The target is dihydrofolate reductase from Sciscionella.

Target sequence: MTEIGLVAAVAENGVLGDRGGMPWKLPGDLARFKRFTLGHPIIMGRRTFESIGRPLPGRRNLVLSMGSGDPRVEWFSSLDQAVAAAGPGRAFVIGGATVYRAALPFADLVHLTRVHASPEGDTVWEPDLSAFTLAESTRYTEDEIPCTVELYRR

Starting binder sequence: NPFGNMTAEELKEDFEKLVKEAREFFKKYTPDGDEEERKELEEKVEKLEKAFEEADKEGDVKKLRELKNKMQTLAYAYIMM

Predicted complex (target, then binder):
Amino acid sequence: MTEIGLVAAVAENGVLGDRGGMPWKLPGDLARFKRFTLGHPIIMGRRTFESIGRPLPGRRNLVLSMGSGDPRVEWFSSLDQAVAAAGPGRAFVIGGATVYRAALPFADLVHLTRVHASPEGDTVWEPDLSAFTLAESTRYTEDEIPCTVELYRR
Amino acid sequence: NPFGNMTAEELKEDFEKLVKEAREFFKKYTPDGDEEERKELEEKVEKLEKAFEEADKEGDVKKLRELKNKMQTLAYAYIMM
């Protein structure tokens, strides 16, 4: 049984990214992302993988695409196939918007960083978390932009 | 608002700074693996630089912002490694 977790950051205006790019500089959030995901499979779309620029070490990289690519990572044509390949334990969905939307109905937990800014961006995601309970909420002011990291469970 | 509507000049300055930061990190950080992986990352930077230069010549501010954000992701990815 695979426990599915989402790790995402959204701005106050719902902006998630801008065609595979980050509109903010949040080193602290990236360090927390590493801590959450290290040792677990990570599931992502091709655009997200290409934006990161290389496989993330210490985690199985499971990339969704209609075709194959970089032989250093595992390629799947569907979320269901990637989840099956992840196997028992926790796997994290790390983006982008299409993959978050597909995974949210099946997610057991959501690590959501609320970025307290309203940047311009073409990609918007406002997840419906009404089926989840907010378990933890921590505000961080260590970076140039304040953010609040929330953990939702069901 | 530094995250509102940045001008083309502001985007260019930020992009150039990010390119320098990315290249400094590539030199300092040697991933497990060979020089081909580092060369691949340098090729990604060059591709973004060329695309940014083309968008600048066309005055395409929206594309400049998109490319700046892509460069930002590439430059800061080392933190996730």

Every structure and binding effect described here is a computed prediction, and none has been measured.

## Mutant 1: Longer charged side chains

What happens when the binder takes D14E in helix 1 and K44R in helix 2?

Result: The mutant is predicted to bind better and becomes the working design. E14 keeps the salt bridge that D14 makes with target K25. K44 rests against target G53, whereas R44 only grazes target E50, S51 and G53. These contacts do not explain the gain.

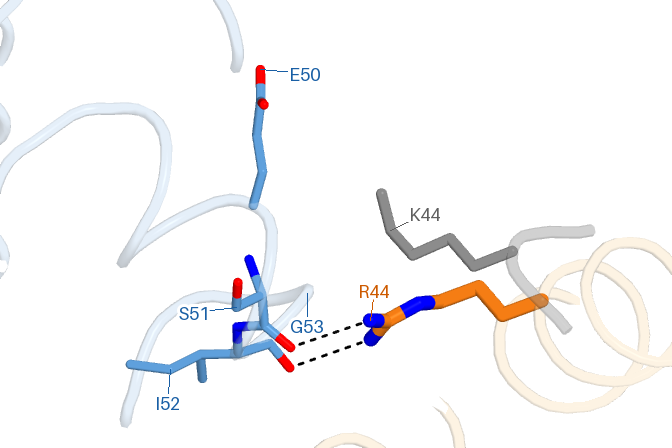
K44R beside target E50, S51, I52 and G53, with the old side chain gray, the new one orange and target residues blue. Each close-up shows one of several predicted models, with close polar atoms joined by dashes; the text follows the consensus of the predictions, so the two can differ.

## Mutant 2: Amides on helix 3

How does the binder respond to E66Q, K70Q and Q72N?

Result: Predicted binding is better, and all three edits are carried forward. E66 forms a salt bridge with target R19 but sits near the like charge of target D18. Neutral Q66 hydrogen-bonds to D18 while still touching R19. Q70 bonds to the backbone of R19, which K70 only skims, and N72 preserves the bonds to the target backbone at M22 and W24. Amides may suit this loop of mixed charge because they both donate and accept hydrogen bonds.

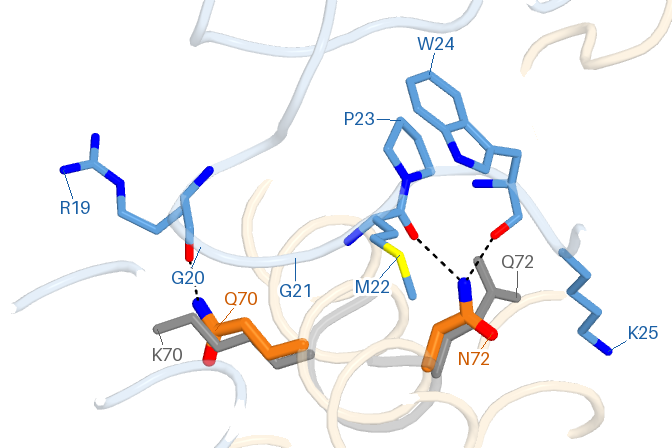
Q72N and K70Q along the target loop from R19 to K25.

## Mutant 3: Charges at 66 and 70

What if Q66E and Q70K restore the original charges while N72 stays?

Result: This mutant is predicted to bind far worse. E66 finds no lasting partner, and K70 loses the bond to target R19. Binder R65 and N69 also let go of target D18. The glutamines evidently matter as a pair, though their shares cannot be separated.

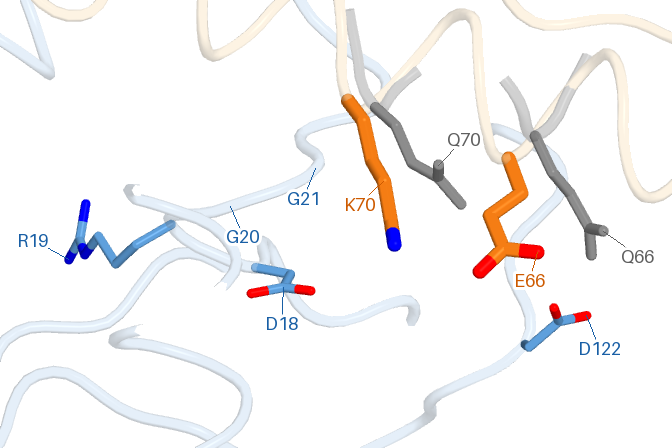
Q66E and Q70K near target D18, R19, G20, G21 and D122.

## Mutant 4: Two sites on helix 2

Does helix 2 benefit from E37I and R44N?

Result: The pair is predicted to bind worse. I37 still touches target R54 but cannot form the salt bridge that E37 does. In the working design, R44 now hydrogen-bonds to the target backbone at S51 and I52, while the shorter N44 bonds at G53 instead. Either change could be responsible.

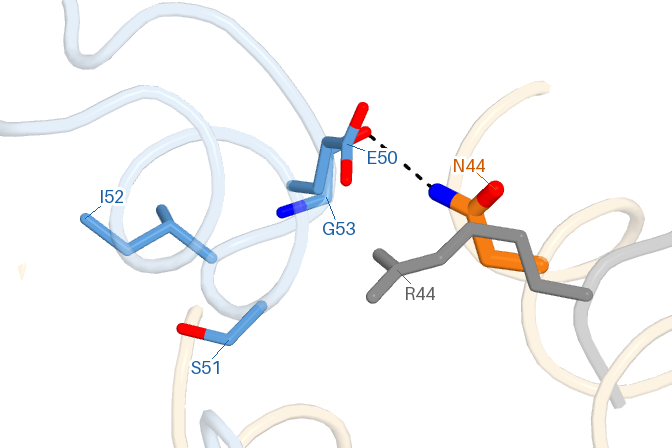
R44N beside target E50, S51, I52 and G53.

## Mutant 5: Lysines at 44 and 70

How do R44K and Q70K compare with the residues they replace?

Result: Binding is predicted to be worse. K44 keeps the positive charge but shifts its backbone bonding to target G53, so arginine's broad hydrogen-bonding tip may count for more than charge. K70 lies against target G20 without bonding to R19, and binder R65 and Q66 lose their links to target D18.

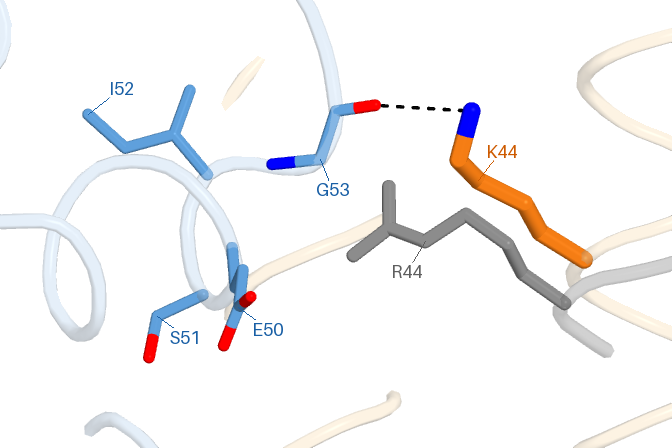
R44K beside target E50, S51, I52 and G53.

## Mutant 6: Rearranging aromatic rings

What comes of F3I in the binder's opening loop, with T73Y and M80W in helix 3?

Result: The mutant is predicted to bind far worse. I3 stays near target A117 and I145 but leaves W24. Y73 covers more surface, yet gives up the hydrogen bond from T73 to the backbone of target M22. W80, like M80, meets target L30, F33 and I52. The missing bond is a plausible cost, but no edit is isolated.

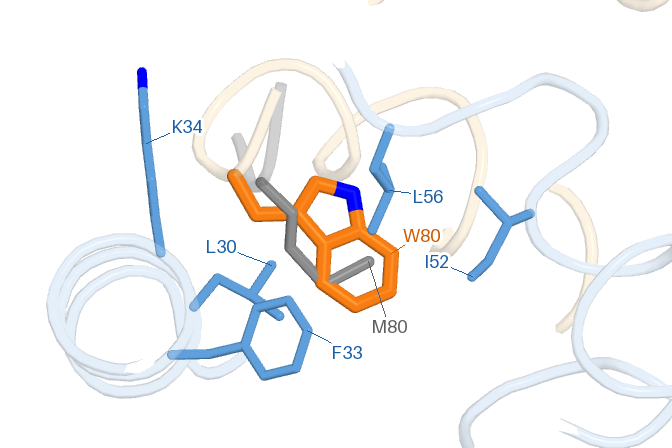
M80W among target L30, F33, K34, I52 and L56.

## Mutant 7: Positions 44, 66 and 80

Where do R44G, Q66L and M80Q take the design?

Result: They lead to far worse predicted binding. G44 has no side chain to reach the target backbone, and L66 cannot hydrogen-bond to target D18. Polar Q80 withdraws from target F33 and I52 and only brushes L30. Each edit removes interactions, so the cost may be shared.

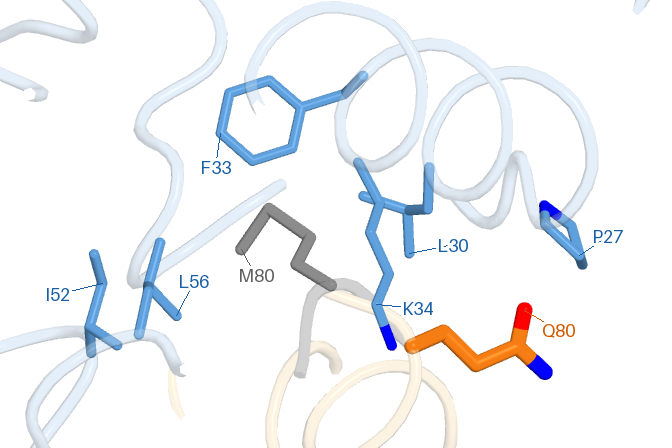
M80Q near target P27, L30, F33, K34, I52 and L56.

## Mutant 8: Two rings and an acid

What is the effect of N5Y in the opening loop, E14D in helix 1 and Y78F in helix 3?

Result: The binder is predicted to bind worse. Y5 leans on target E120, which N5 hardly reaches, and neither ring at 78 makes steady contact. D14 keeps the salt bridge to target K25, but binder E21 loses its own. That may contribute, though the cause is unclear.

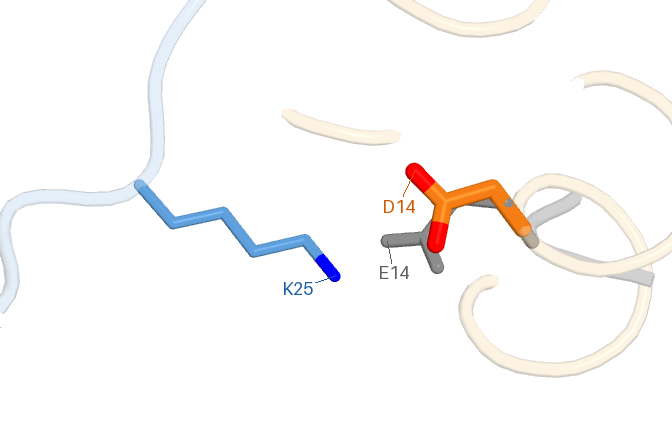
E14D beside target K25.

## Mutant 9: Positions 37 and 70

How does the binder fare with E37Y and Q70D?

Result: It is predicted to bind far worse. Y37 touches target R54 without pairing with its charge, and a new salt bridge from binder D34 to R54 does not rescue the mutant. D70 loses the bond to the backbone of target R19, perhaps because aspartate is shorter than glutamine and lacks its amide donor.

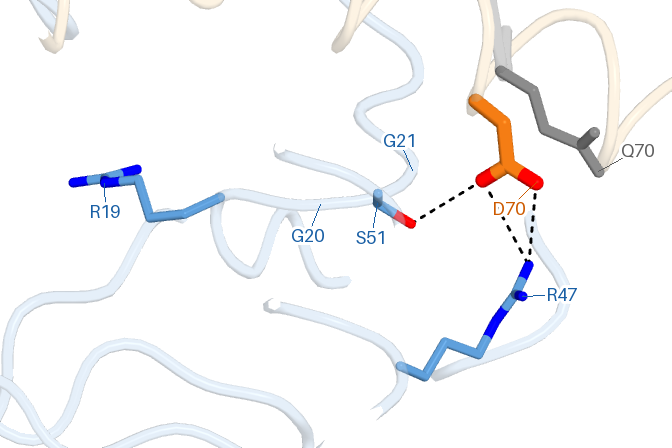
Q70D near target R19, G20, G21, R47 and S51.

## Mutant 10: Positions 37 and 65

What follows from E37W in helix 2 and R65K in helix 3?

Result: Predicted binding is far worse. W37 again gives up the salt bridge to target R54. R65 spans target D18 and E120, whereas K65 holds only E120, and binder Q66 also leaves D18. Arginine's forked tip probably serves both acids more easily, although either edit may carry the loss.

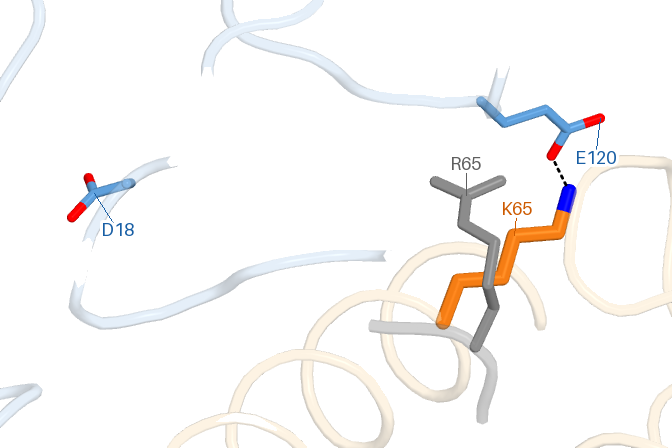
R65K beside target D18 and E120.

## Mutant 11: An amide and an alanine

What happens with K17Q in helix 1 and I79A near the end of helix 3?

Result: This combination is predicted to bind far worse. Q17 removes a positive charge near target K25, which ought to help. However, I79 nestles against target P27, L30 and A31, and A79 is too small to hold these contacts. Lost hydrophobic packing is the likelier cause.

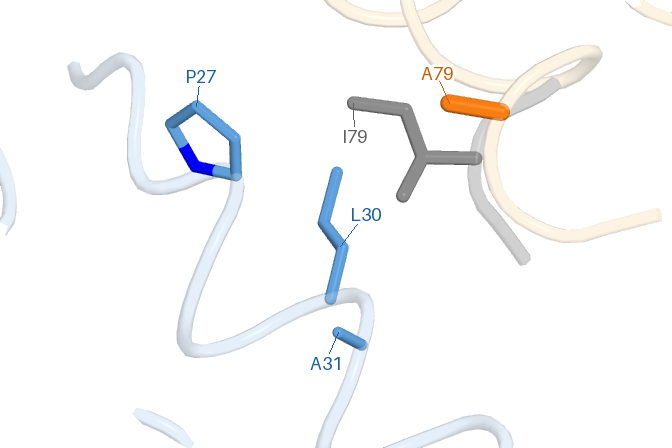
I79A opposite target P27, L30 and A31.

## Mutant 12: The middle of helix 3

How do N69Y and T73G work together?

Result: Together they are predicted to bind far worse. Y69 still lies along target G21, M22 and P23, but trades the hydrogen bond to target D18 for one to the E120 backbone. G73 loses both the bond to target M22 and the contact with S51. Glycine may also loosen the helix.

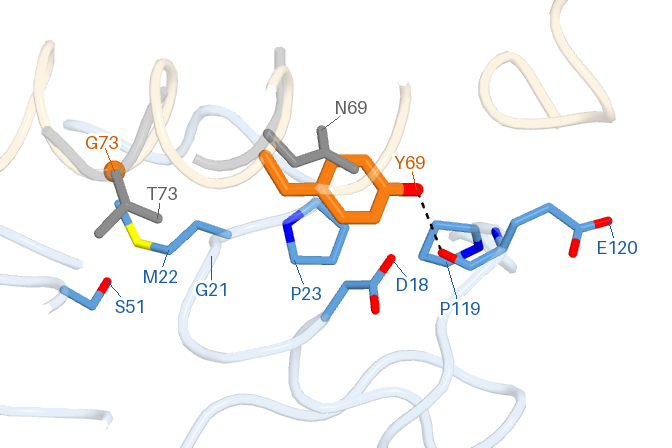
N69Y and T73G near target D18, G21, M22, P23, S51 and E120.

## Mutant 13: The end of helix 3

What if A77Y adds bulk while M80N removes some?

Result: The prediction is far worse binding. A77 only skims target I52, while Y77 reaches M22 and L30 and bonds to the target backbone at W24 and L26. N80 keeps target L30 but loses F33, I52 and the backbone bond to R59. A short polar side chain seems poorly matched to this hydrophobic patch, though Y77 may also disturb the fit.

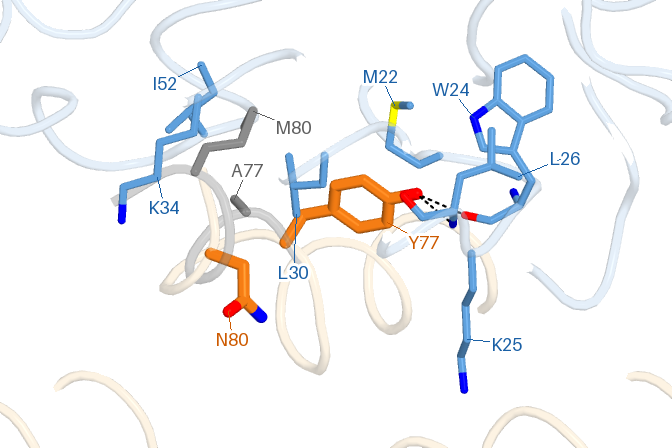
M80N and A77Y near target M22, W24, L26, L30 and I52.

## Mutant 14: Positions 69 and 78

What do N69D and Y78I do on helix 3?

Result: The mutant is predicted to bind far worse. I78 gains contact with target I52 and R54, which Y78 lacks. D69 replaces a hydrogen-bond donor with a negative charge near target D18, and positions 65, 66 and 69 of the binder all lose their bonds to that acid. Charge repulsion is a reasonable inference.

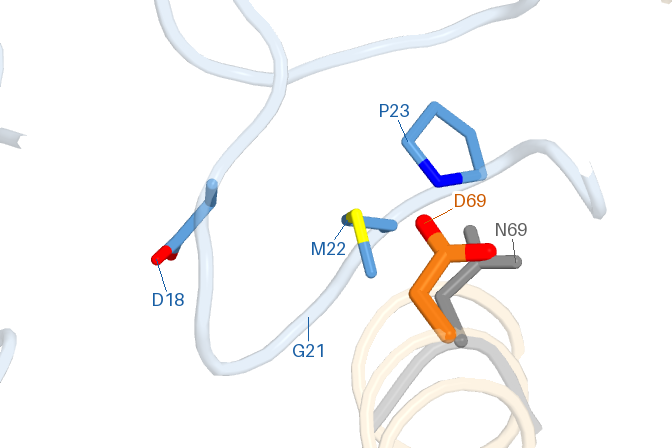
N69D beside target D18, G21, M22 and P23.

## Mutant 15: Two binder loops

What about N5K in the opening loop and D34T in the loop before helix 2?

Result: This mutant is predicted to bind better and becomes the working design. K5, like N5, only grazes target E120, and neither residue at 34 makes steady contact. Both edits make the binder less negative, which might suit nearby target acids, but the contacts offer no explanation.

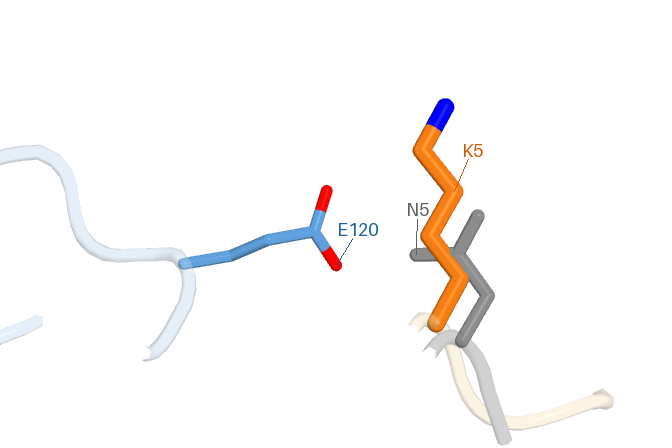
N5K near target E120.

## Mutant 16: Positions 73 and 80

How does the interface respond to T73L and M80Q?

Result: Binding is predicted to be far worse. L73 still touches target M22 and S51 but has no hydroxyl to bond to the M22 backbone. Q80 meets target P27 and L30 while losing F33 and I52. The pair appears to put nonpolar and polar groups where the opposite chemistry is preferred.

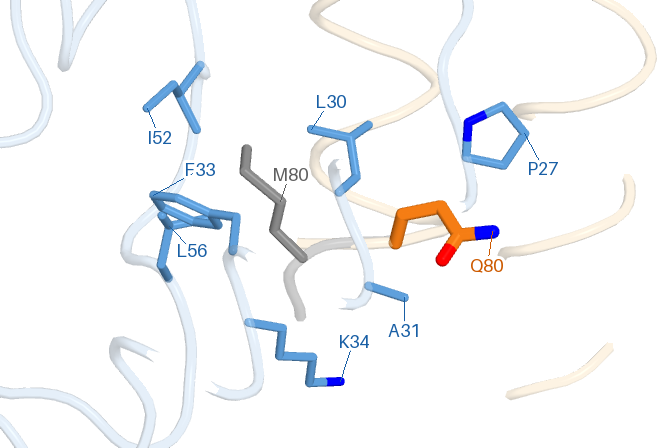
M80Q near target P27, L30, F33, I52 and L56.

## Mutant 17: Glutamines at 26 and 72

What is the effect of F26Q in helix 1 and N72Q in helix 3?

Result: The mutant is predicted to bind about the same, and the working design stays. Q26 gives up only a glancing contact with target R54. Q72 keeps the bonds to the target backbone at M22 and W24 and adds contact with K25, so either amide seems acceptable. Binder R44 loses its backbone bonds without an evident net cost.

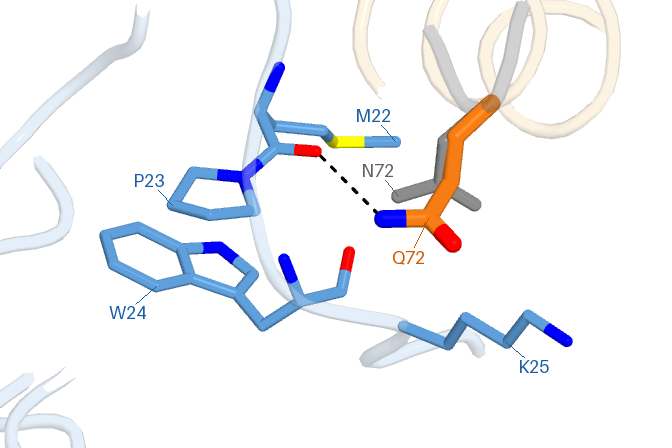
N72Q beside target M22, P23, W24 and K25.

## What the target wants

The best design is mutant 15, carrying N5K, D14E, D34T, K44R, E66Q, K70Q and Q72N. It is predicted to bind far better than the starting binder, with a confidently modelled interface.

Final binder sequence: NPFGKMTAEELKEEFEKLVKEAREFFKKYTPDGTEEERKELEERVEKLEKAFEEADKEGDVKKLRQLKNQMNTLAYAYIMM

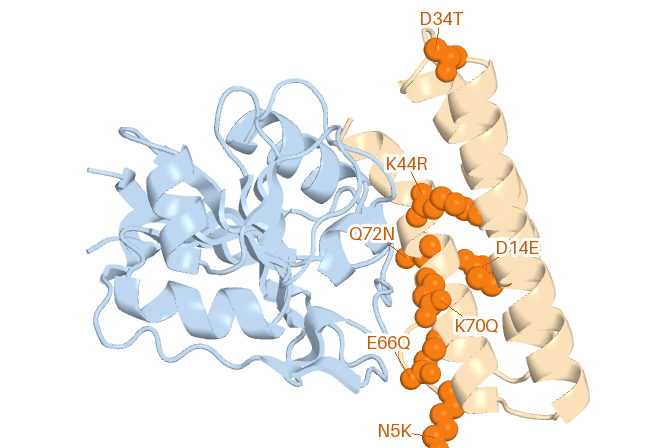
The final complex, with the target pale blue, the binder pale orange and side chains that differ from the start as orange spheres.

Because edits came in groups, preferences at single positions are inferences. Binder helix 3 carries most of the interface. Along the target loop from D18 to W24, the predictions favor precise hydrogen bonding: R65, Q66 and N69 around target D18, Q70 at the R19 backbone, and an amide at 72 with T73 along the backbone near M22.

At the helix's far end, they favor hydrophobic side chains, with I79 against target P27, L30 and A31, and M80 against target L30, F33 and I52. In support, they favor binder E14 and E21 beside target K25, E37 beside target R54, and R44 near the target backbone at S51 and I52.

The predictions argue against acids at binder positions 66, 69 and 70, lysine at 65 or 70, and losing the acid at 37 or the hydroxyl placement of T73. They also disfavor shrinking I79 or replacing M80 with a polar residue. Added bulk is no safe substitute, since mutants that gain contacts while losing specific bonds are repeatedly predicted to bind worse.